# Mutations in a minibinder against a bacterial carboxypeptidase regulatory-like domain-containing protein

Target sequence (possibly one domain of the protein): MIRALTRTTALAATLAAPLALAPVGAAWAHTPLFSCYDNGDGTVLCEAGFSDGSSASGVAVRVLGADGGVVQESTMDANSEFTFDKPDGDYSVMFDAGEGHQITVPAADIY

Starting binder, 63 residues: DEKRQQIKNQILLHSLKLEKLIKDFLNAPNPGDPEYYAEVKKKAKRYIDMIAHNIEKLYELDQ

The predicted pose of the binder on its target:
């Protein structure tokens, strides 16, 4: 006597994968961010901030000439912005967040 | 590498600036000013274009 009835019971594995990507009391990295943009009218706009969204207002910024000399020295404004007249010849812009955190943007990277 | 991280940092900066711009625009007390609308549009386009440019640079590095 052969019984041909086979019931396959599929065990539904409930995959509860709670992807809790909560930052568990972690301090956000305070990475300085700096970028410059050529406005196309003879001026350059630079913008800054930090990776945690905090303001770079009052942070030092310097325009350096072709010889590395300081052409202009200023601070980022209340909007974390700095606009300057493009100097003659080659230049770069240095953002100095202190504590050895300096970012220099060469003119070749400003478009 | 350091080049890739620099590009990521620029994308992050422009994304944060775009978010602030949009939040300020949506909360503006006089949103009907044509000159204000024009300035917001100009800045938003600049941030979007810079983000898109840097995404393309990341793609080139990943090839």
């Amino acid at each position: 006597m052969i019984r041909a009835l086979t019931r396959t019971t599929a065990l539904a594995a409930t995959l509860a994968a709670p992807l809790a990507l909560a930052p568990v009391g972690a301090a956000w990295a305070h990475t300085p961010l700096f970028s410059c943009y050529d406005n196309g009218d003879g001026t350059v706009l630079c913008e800054a901030g930090f990776s945690d969204g905090s303001s770079a207002s009052g942070v030092a910024v310097r325009v350096l000439g072709a010889d590395g000399g300081v052409v202009q020295e200023s601070t980022m404004d209340a909007n974390s912005e700095f606009t300057f007249d493009k100097p003659d010849g080659d230049y770069s812009v240095m953002f100095d967040a202190g504590e050895g955190h300096q970012i220099t943007v060469p003119a070749a990277d400003i478009y | 590498d350091e080049k890739r991280q620099q590009i990521k940092n620029q994308i992050l900066l422009h994304s944060l600036k775009l978010e602030k711009l949009i939040k300020d625009f949506l909360n503006a007390p006089n949103p009907g000013d044509p000159e204000y609308y024009a300035e917001v549009k100009k800045k938003a386009k600049r941030y979007i274009d810079m983000i898109a440019h840097n995404i393309e640079k990341l793609y080139e590095l990943d090839q």

The site on this carboxypeptidase regulatory-like domain-containing protein lay mostly on strands. It combined the nonpolar target residues L33, F34 and A48 with the hydroxyl of S35, the ring of Y37 and the acidic E47, while target loops added S51, N79 and Y111. All effects on binding were estimated from modeled structures, and none was tested by experiment.

The starting binder met this surface with two helices. From helix 1, N9, L12 and L13 gathered around target L33, H14 hydrogen-bonded to target S35, and K17 bonded to the target backbone at A48 and N79. From helix 2, R46 and M50 rested against target Y37, Y47 hydrogen-bonded to target E47, and H53 lay against target Y111. Each trial made one mutation in the parent sequence, meaning the best design up to that point, and was compared with it.

Trial 1. K8E was predicted to be harmless, but brought no gain and was not kept. Neither lysine nor glutamate at this helix 1 position made a lasting contact with the target, which probably explains why the charge could be reversed. Elsewhere, binder H53 gained a hydrogen bond to target Y111, and binder H14 stopped packing against target S35.

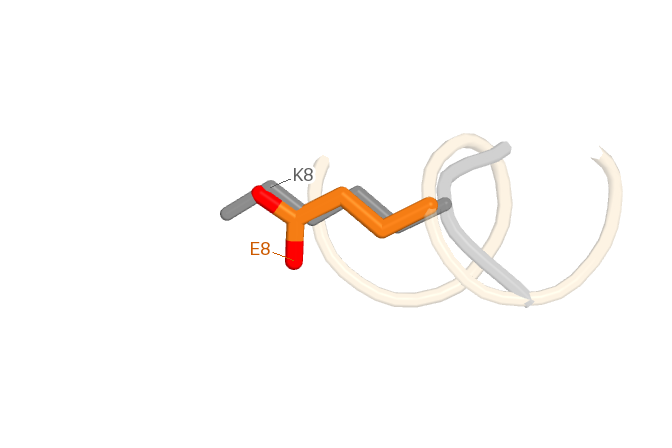
Binder mutation K8E, with the old side chain in gray and the new one in orange; target residues, blue in the close-ups, were too distant to be drawn here. Here and below, any dashes link polar atoms that lie close in one sampled model; a bond that most other predictions lack is treated as absent in the text.

Trial 2. M50H lowered predicted affinity, and methionine stayed. Both side chains lay against target Y37 from helix 2, but in the mutant, binder H14 moved its hydrogen bond and packing from target S35 to Y37. A rigid ring may fit this spot less well than a flexible, nonpolar methionine, and may disturb its neighbors.

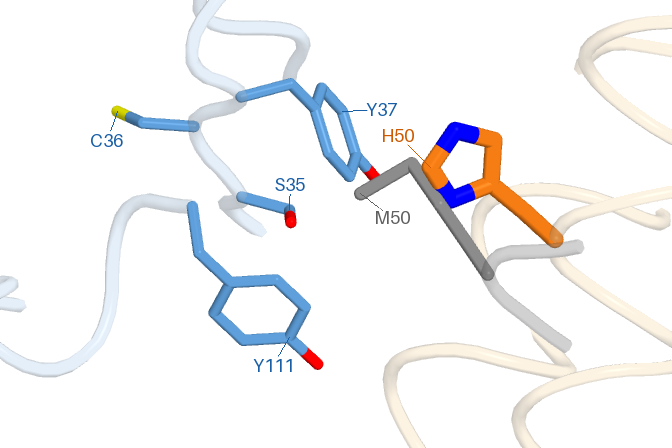
Binder mutation M50H with target S35, C36, Y37 and Y111.

Trial 3. H14Y was predicted to be helpful and entered the parent sequence. Like the histidine, the tyrosine on helix 1 packed against target S35 and hydrogen-bonded to it. The new contacts appeared elsewhere: binder K17 bonded to the backbone of target S80, and binder R46 reached target L45. The longer aromatic side chain may have seated both helices better while preserving the bond to serine.

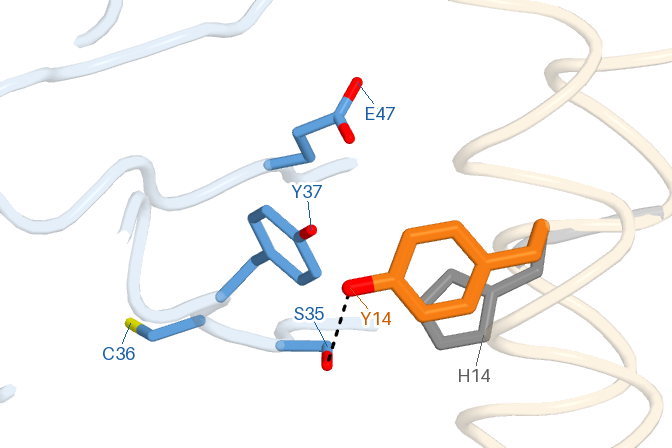
Binder mutation H14Y with target S35, C36, Y37 and E47.

Trial 4. With Q10M, predicted affinity fell, so the mutation was dropped. Glutamine and methionine both rested on target S35 from helix 1, and the contacts did not explain the loss. One possibility is that a polar amide suits the surroundings of the serine hydroxyl better than a thioether does.

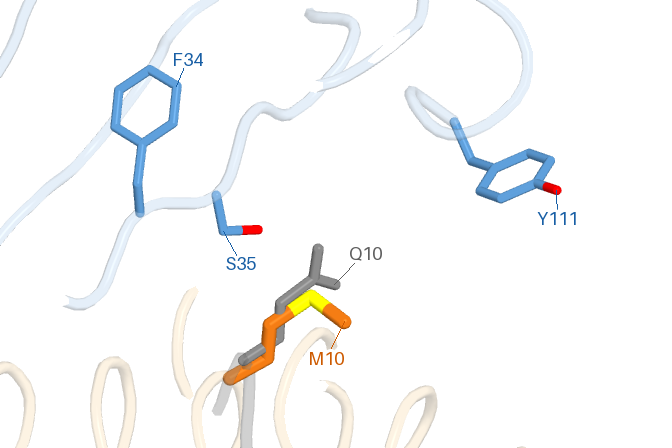
Binder mutation Q10M with target F34, S35 and Y111.

Trial 5. L12E left predicted affinity about level, and the parent sequence kept its leucine. Glutamate lay against the same target residues, L33 and S51. This helix 1 position may be open enough for the glutamate's methylene groups to supply the packing while its charge remains in water.

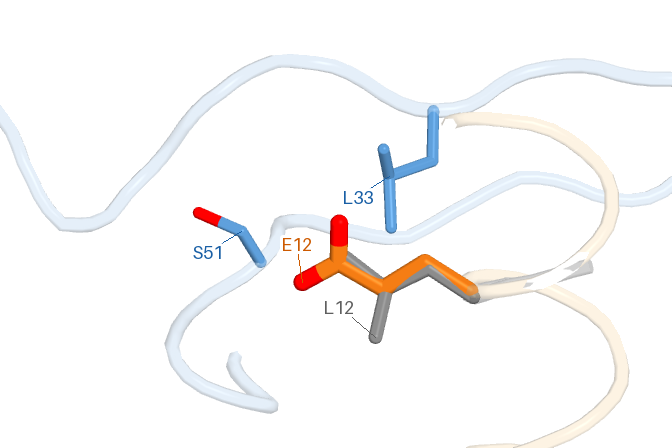
Binder mutation L12E with target L33 and S51.

Trial 6. M50F was predicted to be harmful and was discarded. In the parent sequence, methionine now spanned target Y37 and Y111, whereas phenylalanine touched only Y37. Binder Q10 exchanged its packing on target S35 for a hydrogen bond, and binder L16 reached target G53. Taken with M50H, this suggested that a flexible chain fits beside the two tyrosines better than a ring, whether polar or nonpolar.

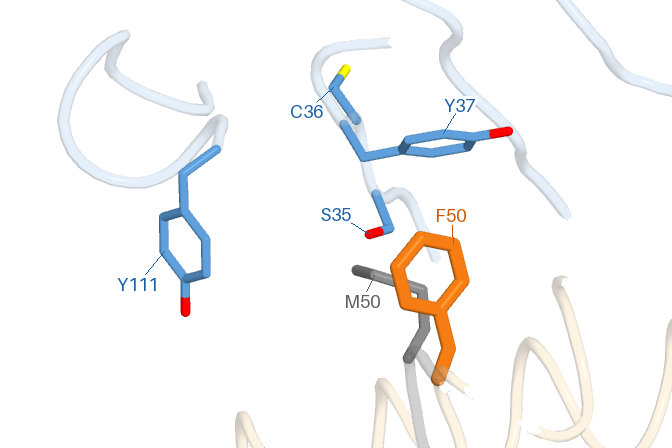
Binder mutation M50F with target S35, C36, Y37 and Y111.

Trial 7. L12V made little difference to predicted affinity and was not carried forward. The shorter valine still met target L33 but no longer reached S51, and binder K17 lost its bond to the backbone of target S80. Neither contact therefore seemed essential, and position 12 had now tolerated changes in both size and charge.

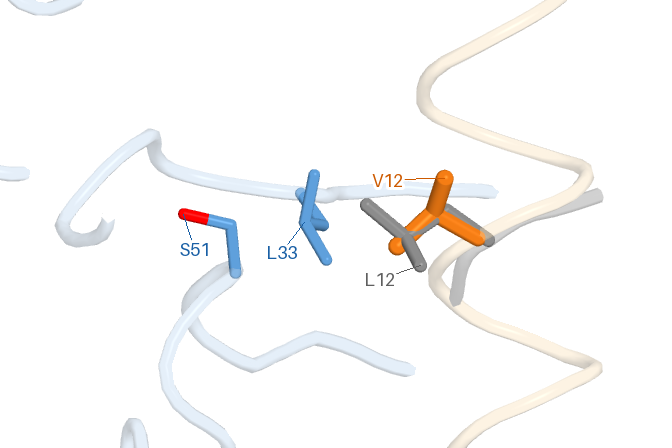
Binder mutation L12V with target L33 and S51.

Trial 8. Predicted affinity fell sharply with L13E, and leucine was retained. From helix 1 it had nestled among target L33, F34, S35, E47 and A48, while glutamate only grazed L33. The binder shifted: its Q10 and L12 lost their packing, its Y14 bonded to target E47, and its D49 engaged target Y37. The likely cause was the cost of taking a strongly polar group out of water and onto a largely nonpolar patch, perhaps worsened by repulsion from target E47.

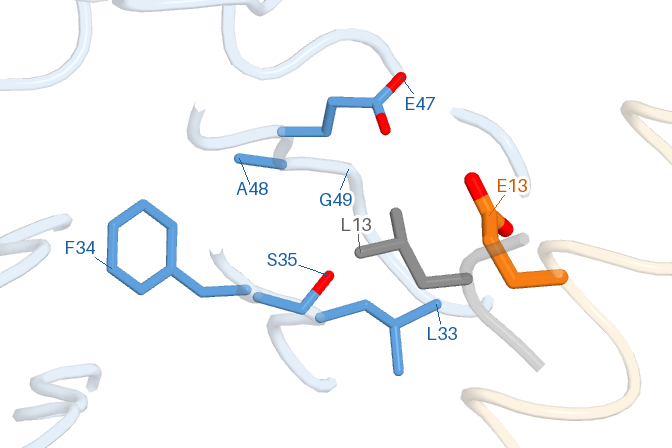
Binder mutation L13E with target L33, F34, S35, E47, A48 and G49.

Trial 9. D49E raised predicted affinity and joined H14Y in the parent sequence. The aspartate on helix 2 had made no persistent contact, whereas glutamate packed against target Y111 and hydrogen-bonded to it. One extra methylene apparently brought the same acidic group within reach of the tyrosine. The gain came despite the loss of the bond from binder K17 to the backbone of target S80.

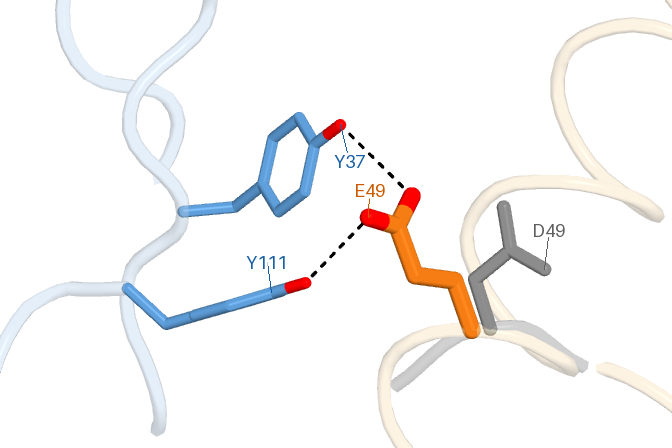
Binder mutation D49E with target Y37 and Y111.

Trial 10. Q10N was predicted to be harmless, with no advantage that would change the parent sequence. Glutamine had rested on target S35, while the shorter asparagine only brushed F34 and S35. Binder Q6 gained a bond to the backbone of target F34, and binder E49 and M50 lost their contacts with target Y111. The new bond may have offset those losses. Set beside Q10M, the result suggested that polarity mattered more than close packing at position 10.

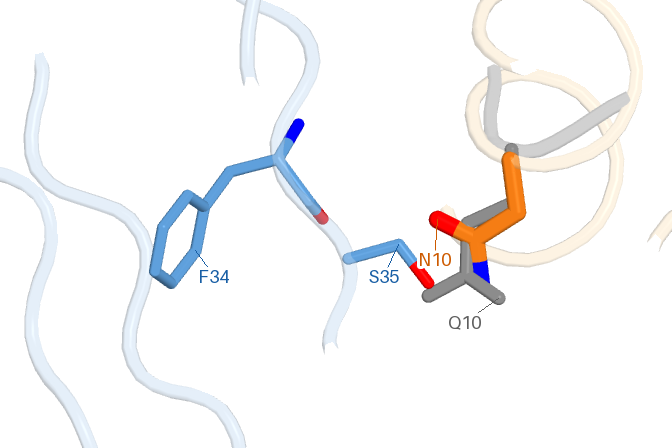
Binder mutation Q10N with target F34 and S35.

Trial 11. Predicted affinity held about steady with P29E, which was not adopted. The position lay in the loop between the binder's helices, and neither residue kept up a contact with the target. Replacing proline frees the backbone, but the modeled interface seemed indifferent to that freedom and to the added charge.

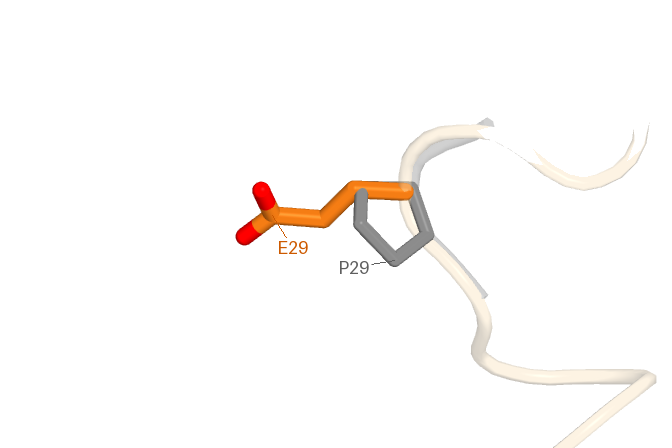
Binder mutation P29E, with the old binder superimposed on the new pose and no target residue near enough to draw.

Trial 12. K45H was neutral in the prediction, and lysine remained. Although it sat next to the interface residue R46 on binder helix 2, neither side chain engaged the target consistently. Consecutive helix residues point about 100 degrees apart, so sequence neighbors can have very different roles.

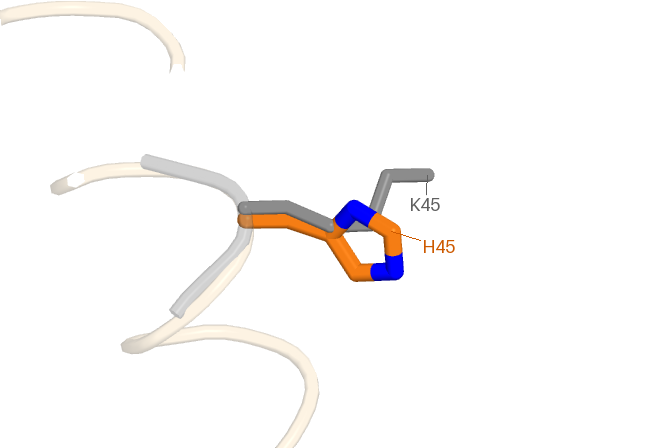
Binder mutation K45H, with no target residue near enough to draw.

Trial 13. Y47K was predicted to be harmful and was set aside. The tyrosine on helix 2 had packed against target E47 and hydrogen-bonded to it. Lysine formed a salt bridge with that glutamate and a hydrogen bond to target Y37, but binder K17 and R46 both lost their own salt bridges to target E47, and R46 also left target L45. New contacts from binder Q10 and Y14 did not compensate. The added positive charge probably competed for an acid that already had partners.

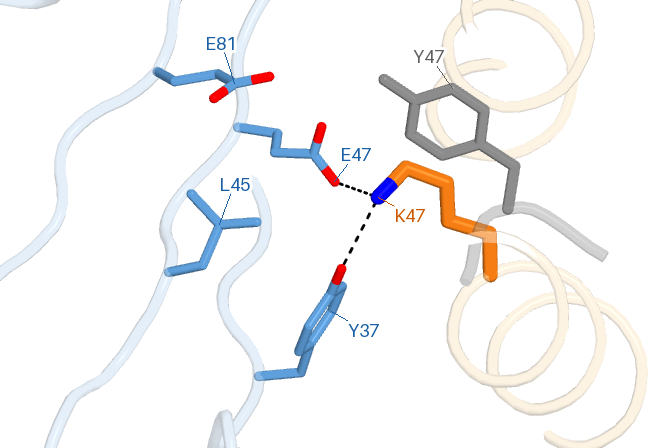
Binder mutation Y47K with target Y37, L45, E47 and E81.

Trial 14. Y36F had no clear effect on predicted affinity, so the parent sequence stood. Neither ring at this helix 2 position made a stable contact with the target. The mutation removed only a hydroxyl, which the interface apparently did not use.

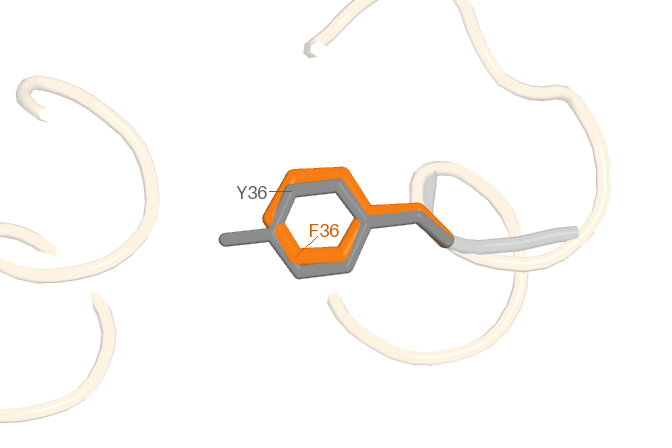
Binder mutation Y36F, with no target residue near enough to draw.

Trial 15. L13Q was predicted to be very harmful and was rejected. Leucine had covered target L33, F34, S35 and A48, but with glutamine the binder could not be placed reliably on the target. Because glutamine is uncharged, charge alone could not account for the losses at position 13. Both substitutions pointed to a need for a nonpolar side chain.

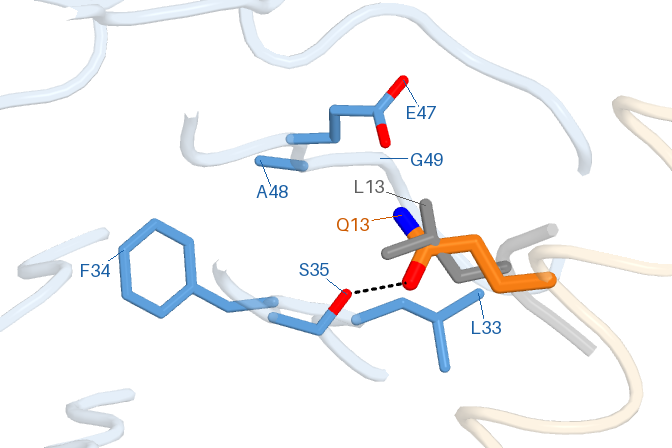
Binder mutation L13Q with target L33, F34, S35, E47, A48 and G49.

Trial 16. K42S left predicted affinity essentially unchanged and was not kept. Neither the long, charged lysine nor the small serine held a contact with the target from this part of helix 2, consistent with the tolerance seen at binder position 45.

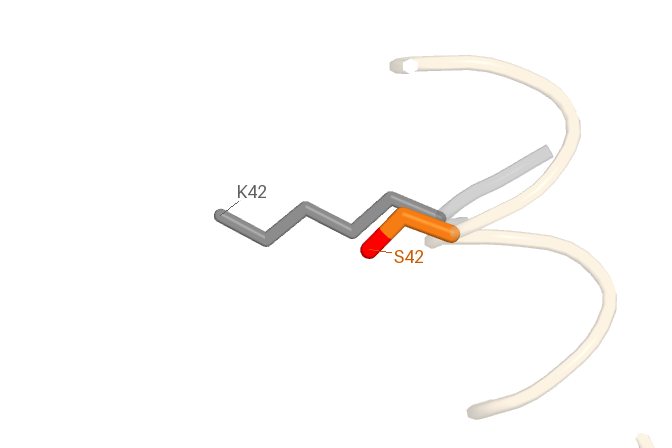
Binder mutation K42S, with no target residue near enough to draw.

Trial 17. E49L caused a large fall in predicted affinity, and glutamate stayed. Leucine packed against target Y37 as well as Y111, but could not make glutamate's hydrogen bond to Y111. Together with D49E, this suggested that the position needs both reach and a polar tip. The lost bond alone did not explain the size of the fall, since it had also disappeared with Q10N at no evident cost.

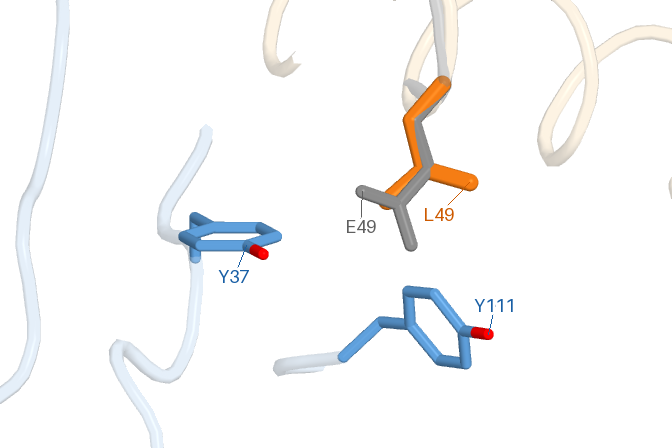
Binder mutation E49L with target Y37 and Y111.

The best design carried H14Y and D49E. It was predicted to bind far better than the starting binder, and its interface was modeled with confidence.

Final binder: DEKRQQIKNQILLYSLKLEKLIKDFLNAPNPGDPEYYAEVKKKAKRYIEMIAHNIEKLYELDQ

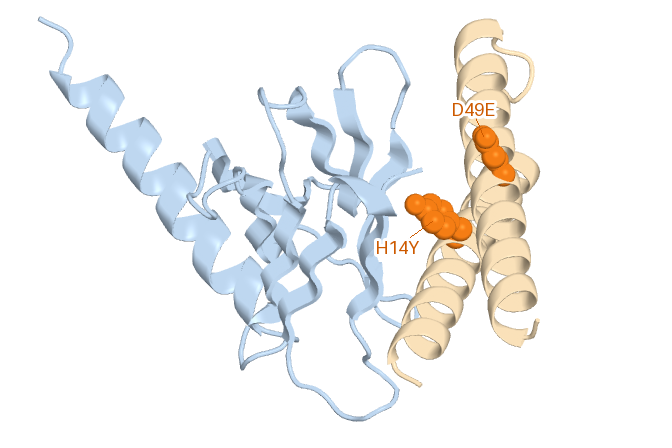
The whole final complex, with the target in pale blue, the binder in pale orange, and the side chains changed by H14Y and D49E as orange spheres.

On helix 1, the predictions favored a nonpolar anchor, leucine at position 13, over target L33, F34, S35 and A48. Beside it they preferred tyrosine to histidine at 14, bonded to target S35, and an amide side chain to methionine at 10. Binder position 12 touched the target but accepted glutamate or valine.

On helix 2, they favored a flexible methionine at 50 against target Y37 and Y111, and a glutamate at 49 long enough to bond to Y111. Target E47 was best served by a neutral tyrosine at binder position 47, alongside salt bridges from binder K17 and R46, neither of which was itself mutated. The mutations at binder positions 8, 29, 36, 42 and 45, outside the interface, offered no predicted gain. The predictions argued most strongly against a polar or charged residue at binder position 13 and leucine at 49, and also against rings at 50, methionine at 10 and an extra positive charge at 47.